Binder variants against a Tat pathway signal sequence domain protein

The target is a Tat pathway signal sequence domain protein from Alphaproteobacteria.

Target sequence: MPLKRLLTALTLICLPLTAAAETGPLRVELNKTEEIEGGGCRAFFLFRNQTGKSFEGFEMSLAILDGQGVIDRLLSIDAAPLPVQRTTLKLFEIPEINCSNISEILLHDITSCQPQNEDQTDCFPILELGSRAAAPLVK

Starting minibinder sequence: NNHSSNENAEITFSLSDEEILEIILKYFAPGGDQDELRRYLRENLGFSDAEVDVFMRFMESLYEQYAEELAAQ

Here is the predicted structure of the unmutated complex.
Amino acid sequence: MPLKRLLTALTLICLPLTAAAETGPLRVELNKTEEIEGGGCRAFFLFRNQTGKSFEGFEMSLAILDGQGVIDRLLSIDAAPLPVQRTTLKLFEIPEINCSNISEILLHDITSCQPQNEDQTDCFPILELGSRAAAPLVK
Amino acid sequence: NNHSSNENAEITFSLSDEEILEIILKYFAPGGDQDELRRYLRENLGFSDAEVDVFMRFMESLYEQYAEELAAQ
Repeated sequence: MPLKRLLTALTLICLPLTAAAETGPLRVELNKTEEIEGGGCRAFFLFRNQTGKSFEGFEMSLAILDGQGVIDRLLSIDAAPLPVQRTTLKLFEIPEINCSNISEILLHDITSCQPQNEDQTDCFPILELGSRAAAPLVK
Repeated sequence: NNHSSNENAEITFSLSDEEILEIILKYFAPGGDQDELRRYLRENLGFSDAEVDVFMRFMESLYEQYAEELAAQ
């Protein structure tokens, strides 16, 4: 079974062959959240680097919105390095807010995106965000 | 760049698609020896108990996604 079938079985319409042969997106997924005993929210992120480049710098500023839709804080996530054609699994703990009280996580800014052996670049266009948790991850 | 503001004990792993597939099929499909994987992570890779737990939970989620996609074919 081809690896691409494993990742996108429902999208196996001819296209994955052509898309897999070219530069793809950097996919950031909030895979799940877990309540922390004593307070806080544990967030499991996936960074699926399908871009054809490794990134030695990658940092996002995320706005965490509470249950009333008010920004609770900005959270800096440094996920580098992001090796080419690999999935980086990163866990973050967000103190002093229950997962049930997070209504949305908003990409506020990409404060660093540096391909290996290149200058900083604007990665906003190549980011694809998603969530399998209750809170959406959006830009 | 101030990374210490809100993130203590950040746990990170990077795996190829082939490594992920190999791990989920070997250890998370029926009959997989997950205790063997836990020992390998701890003893050979030096993972802490917290790192082992997080890794296993990521792989379990990825296996569930794989199994769900396979069933939909």

All structures and binding outcomes here are computed, and none has been measured.

Does tyrosine in place of binder Ile11 help or hurt predicted binding? Ile11 sits in the second strand and pairs its backbone with target Leu91.

Result: It helps greatly, and this variant becomes the template, the best design so far, on which further mutations are made. Tyr11 keeps the pairing and also packs against Leu91, so its ring may reinforce the junction between the strands. The pose shifts, and binder Phe58 trades target Phe45 for Lys90.

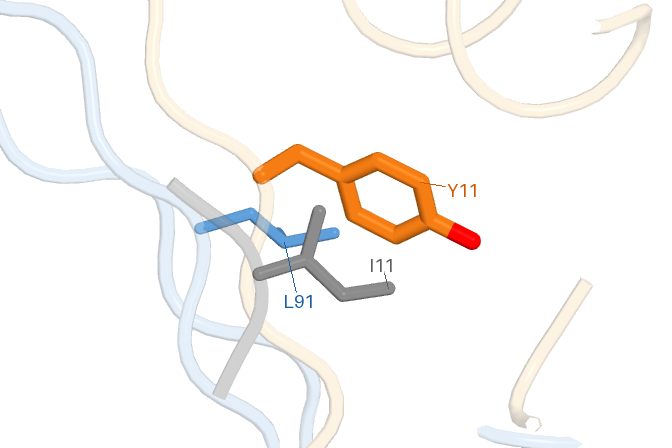
Tyrosine (orange) in place of Ile11 (gray), with target Leu91 (blue). Each close-up shows one of several predicted models, with close polar atoms joined by dashes; the text counts only contacts that most of the models share.

What is the predicted outcome of tyrosine in place of Ser14 together with methionine in place of Val54? Ser14, in the second strand, hydrogen-bonds to target Arg86 and Thr88; Val54, in the third helix, touches target Leu91.

Result: A large reduction. Tyr14 bonds to the backbone of target Ala80 and rests on Pro81 and Thr88, while Met54 touches target Arg42 and Leu91. Either side chain may be too bulky, but their effects cannot be separated.

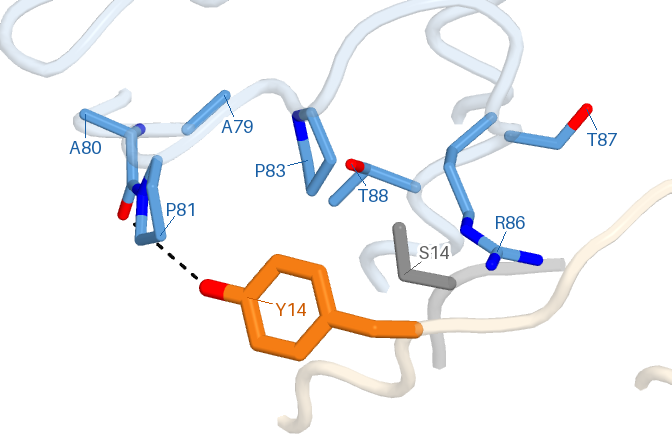
Tyrosine in place of Ser14, with target Ala80, Pro81, Arg86 and Thr88.

Is predicted binding lower or higher with valine in place of Glu10? This loop glutamate forms a salt bridge with target Lys90 and touches Phe92.

Result: Neither; essentially the same. In a shifted pose, Val10 pairs its backbone with target Leu91 and touches Glu93, perhaps offsetting the lost bridge.

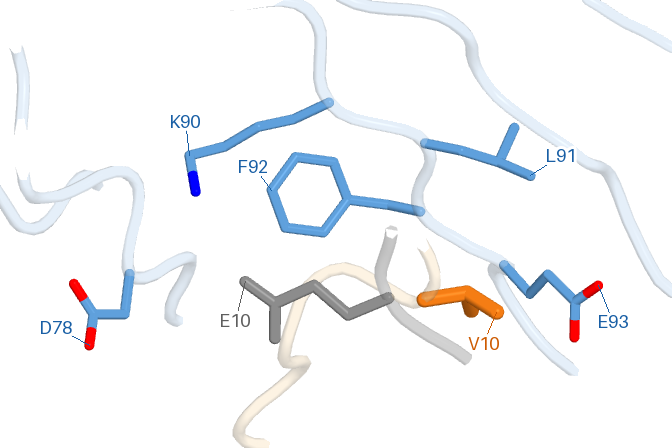
Valine in place of Glu10, with target Lys90, Leu91, Phe92 and Glu93.

How does a variant with phenylalanine in place of Leu45 fare against the template? Leu45, in the second helix, has no lasting target contact.

Result: It is predicted to fare about equally, probably because the ring does not engage the target either.

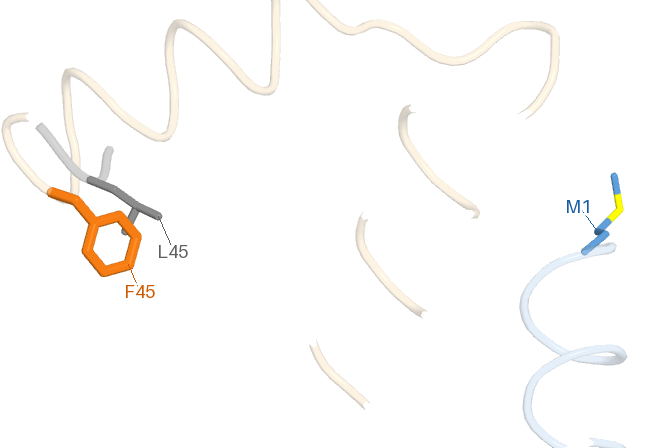
Phenylalanine in place of Leu45, with target Met1.

Suppose methionine stands in place of Phe13, a second-strand residue that meets target Leu89 through both backbone pairing and packing. What happens to binding?

Result: It is expected to weaken. Met13 keeps the pairing but loses the packing, and the pose shifts. A flexible chain may cover Leu89 less well than the ring.

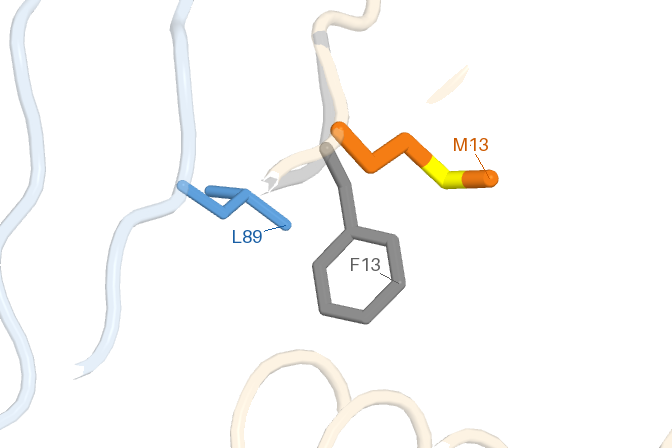
Methionine in place of Phe13, with target Leu89.

Do tyrosine in place of Ala9 and tryptophan in place of Gln65 together help or hurt? Loop residue Ala9 grazes target Leu91 and Glu93; Gln65, in the third helix, lies against target Arg132.

Result: They hurt predicted binding greatly. Tyr9 meets target Phe92 and Trp65 stays on Arg132, while the pose moves and binder Glu10 loses its bridge to target Lys90. The added bulk may fit poorly, though neither mutation can be blamed alone.

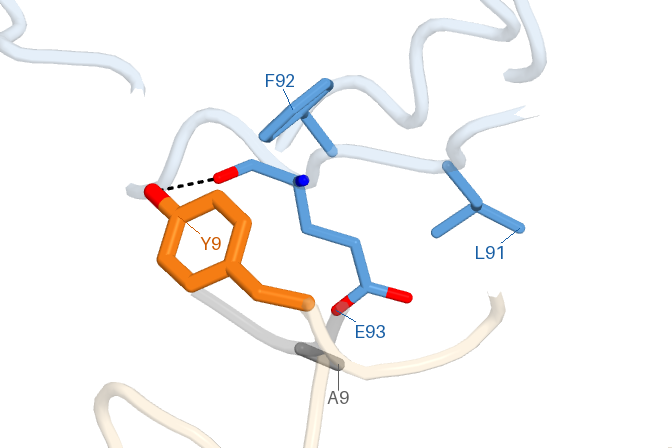
Tyrosine in place of Ala9, with target Leu91, Phe92 and Glu93.

What is the outcome of glycine in place of Asn8, a loop residue that only brushes target Glu93 and Ile94?

Result: No meaningful change in predicted binding, although the pose moves. Gly8 still skims Glu93, and the asparagine side chain apparently contributes little.

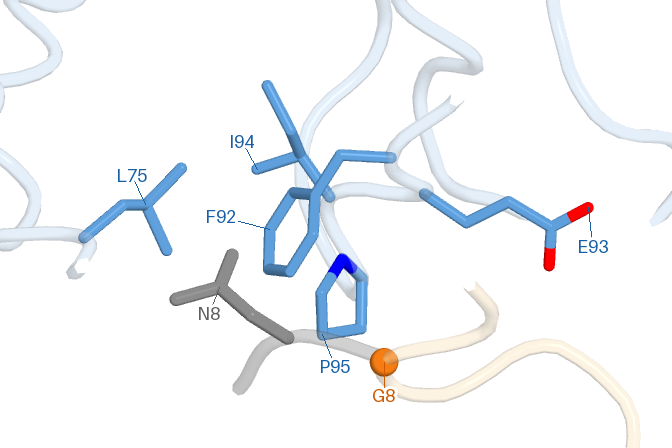
Glycine in place of Asn8, with target Glu93 and Ile94.

Is predicted binding lower or higher with threonine in place of Ser16 and asparagine in place of Gln65? Loop residue Ser16 lightly touches target Gln85 and Arg86, and Gln65 rests on target Arg132.

Result: Higher, and this variant becomes the template. Thr16 packs against Arg86, while Asn65 stays on Arg132 and hydrogen-bonds to it and to target Asn31. In the shifted pose, binder Asp17 and Leu62 reach target Thr87 and Leu46 respectively, though binder Glu10 and Glu68 lose salt bridges. The added methyl group, the shorter amide or both may improve the fit.

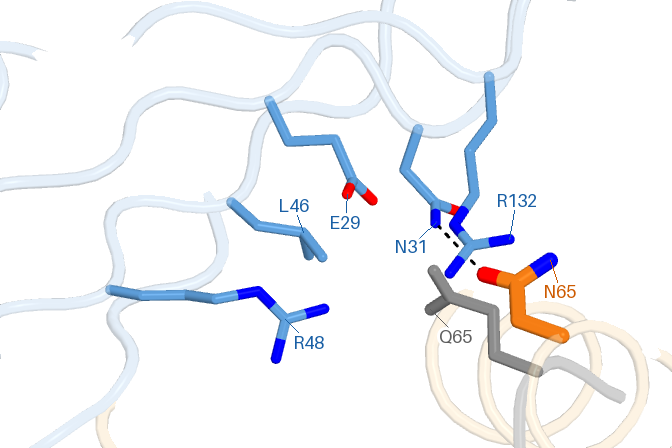
Asparagine in place of Gln65, with target Asn31 and Arg132.

How does serine in place of Phe58 fare against this template? From the third helix, Phe58 nestles among target Phe44, Leu46, Leu89 and Lys90.

Result: It fares far worse in the prediction. Ser58 hardly reaches Phe44 and Leu89, and binder Arg57 loses its contact with Phe44. A small polar group probably leaves this hydrophobic patch unfilled.

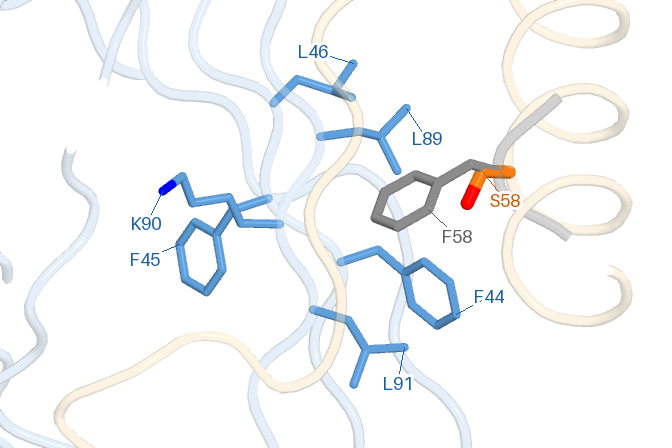
Serine in place of Phe58, with target Phe44, Leu46, Leu89 and Lys90.

Suppose isoleucine stands in place of Asn2, which lies in the binder's opening loop without a stable target contact. What happens to binding?

Result: Little change is predicted. Ile2 finds no regular partner either, which likely explains the indifference.

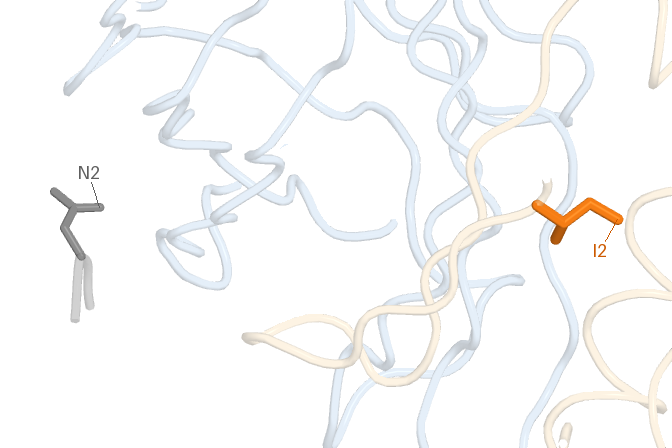
Isoleucine in place of Asn2, with the old binder laid onto the new pose and no target residue near enough to draw.

Does isoleucine in place of Ser14 help or hurt? In the template, Ser14 touches target Pro83 and hydrogen-bonds to Arg86 and Thr88.

Result: Neither, by prediction. Ile14 packs against the same residues, and binder Glu19 loses its salt bridge to Arg86. Nonpolar contact from a branched side chain may compensate for the lost polar bonds.

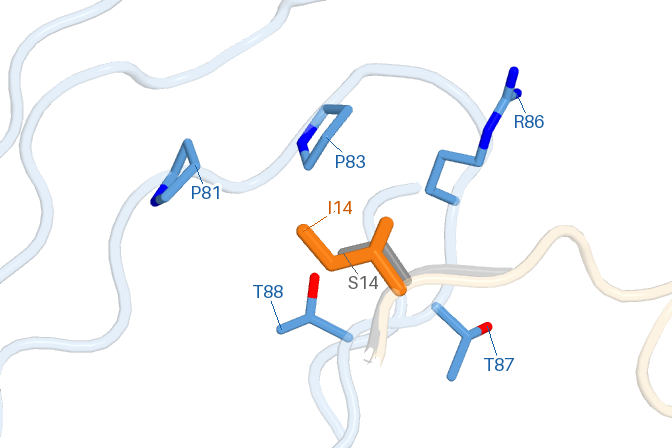
Isoleucine in place of Ser14, with target Pro83, Arg86 and Thr88.

What is the outcome of isoleucine in place of Phe13 with methionine in place of Phe58? Both rings touch target Leu89, and Phe58 also meets target Phe44, Leu46 and Lys90.

Result: A large reduction in predicted binding. Ile13 keeps its pairing and packing with Leu89, and Met58 loses only Lys90, but the pose shifts and binder Tyr11 no longer packs against target Leu91. Aliphatic chains may match this surface less closely than the rings, though each mutation's share is unknown.

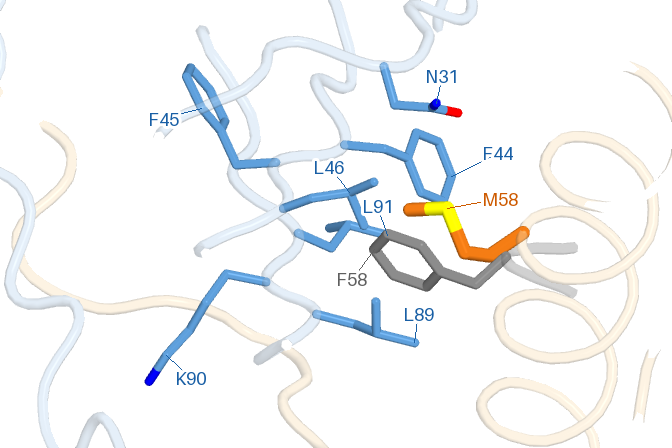
Methionine in place of Phe58, with target Phe44, Leu46, Leu89 and Lys90.

Is predicted binding lower or higher with leucine in place of Asn2, which has no steady hold on the target?

Result: Essentially the same. Leu2 reaches target Ile71, but a contact so near the end of the binder probably adds little.

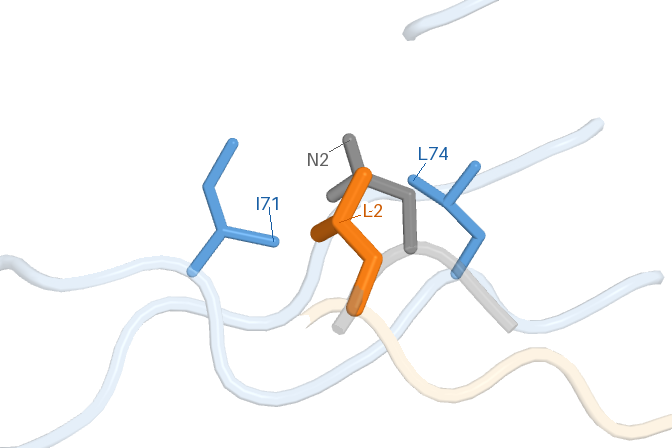
Leucine in place of Asn2, with target Ile71 and Leu74.

How does phenylalanine in place of Glu7 fare? In the first strand, Glu7 touches target Leu75 and pairs its backbone with Ser76.

Result: About as well as the template, by prediction. Phe7 keeps both contacts, touches target Pro95 and pairs with Asp78. Binder Ser14 meanwhile lets go of target Pro83 and Thr88, so gains and losses may cancel.

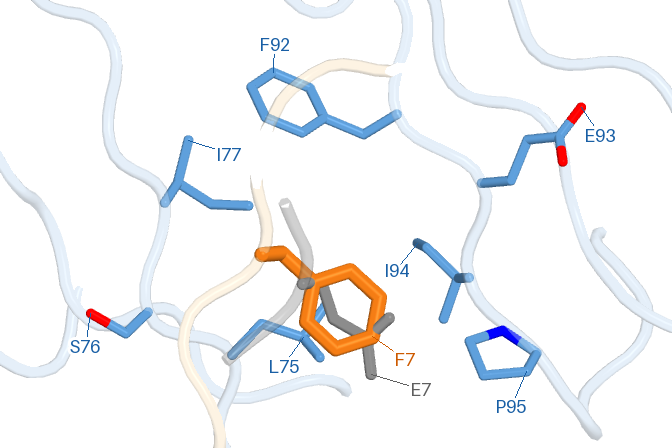
Phenylalanine in place of Glu7, with target Leu75, Ser76 and Pro95.

Suppose tryptophan stands in place of Phe58, the ring lying against target Phe44, Leu46, Leu89 and Lys90. What happens to binding?

Result: It is expected to weaken sharply. Trp58 stays on the patch but exchanges Lys90 for target Phe45, and binder Arg57 comes away from Phe44. The larger ring probably has the wrong shape for this space.

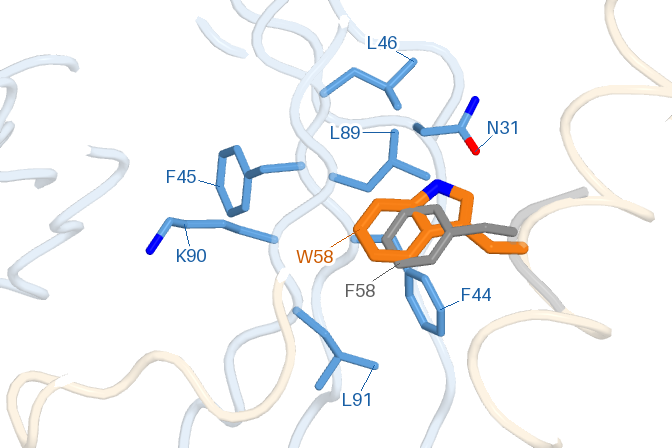
Tryptophan in place of Phe58, with target Phe44, Phe45, Leu46, Leu89 and Lys90.

Does histidine in place of Asn6 help or hurt? This first-strand asparagine makes only glancing contact with target Ser76.

Result: Neither, in the prediction. His6 hydrogen-bonds to target Glu59 and binder Glu7 reaches target Ile77; the contacts do not explain why no benefit follows.

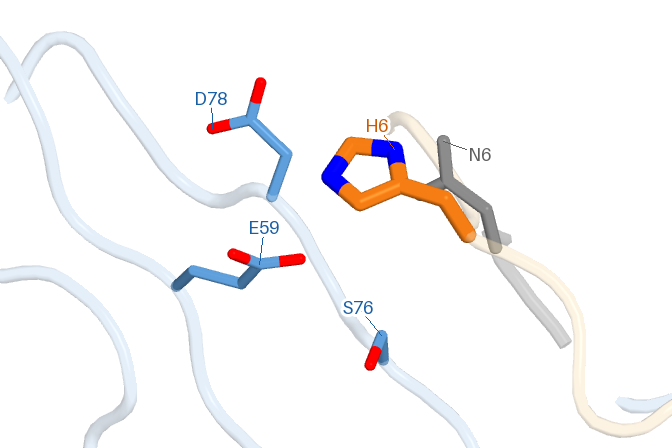
Histidine in place of Asn6, with target Glu59, Ser76 and Asp78.

The best design overall has tyrosine in place of Ile11, threonine in place of Ser16 and asparagine in place of Gln65, and is predicted to bind far better than the starting design.

Its sequence: NNHSSNENAEYTFSLTDEEILEIILKYFAPGGDQDELRRYLRENLGFSDAEVDVFMRFMESLYENYAEELAAQ

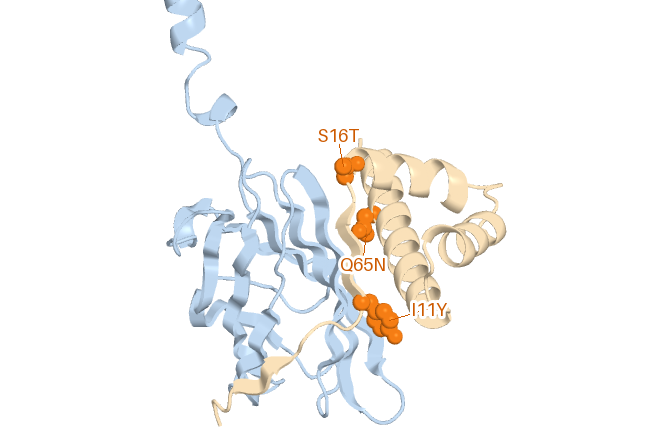
The whole final complex, with the target pale blue, the binder pale orange and the side chains that differ from the start as orange spheres.

The predictions favor a binder that pairs a strand with target Thr87, Leu89 and Leu91 and lays a helix over the hydrophobic patch around target Phe44 and Leu46. On that strand they prefer aromatic side chains: tyrosine at position 11 and phenylalanine at 13. On the helix they prefer phenylalanine at 58, where both small serine and larger tryptophan do far worse. They also favor binder Thr16 and Asn65, tested only as a pair, which place a small branched side chain by target Arg86 and a short amide by target Asn31 and Arg132.

Binder positions 2, 6, 7, 8, 10 and 45 accept the mutations tried without clear gain, as does 14 with isoleucine. The predictions argue against methionine at 13, aliphatic chains at 13 and 58 together, and the bulky pairs tried at 14 and 54 and at 9 and 65. They appear to reward a close fit at the hydrophobic center more than extra contacts at the edges.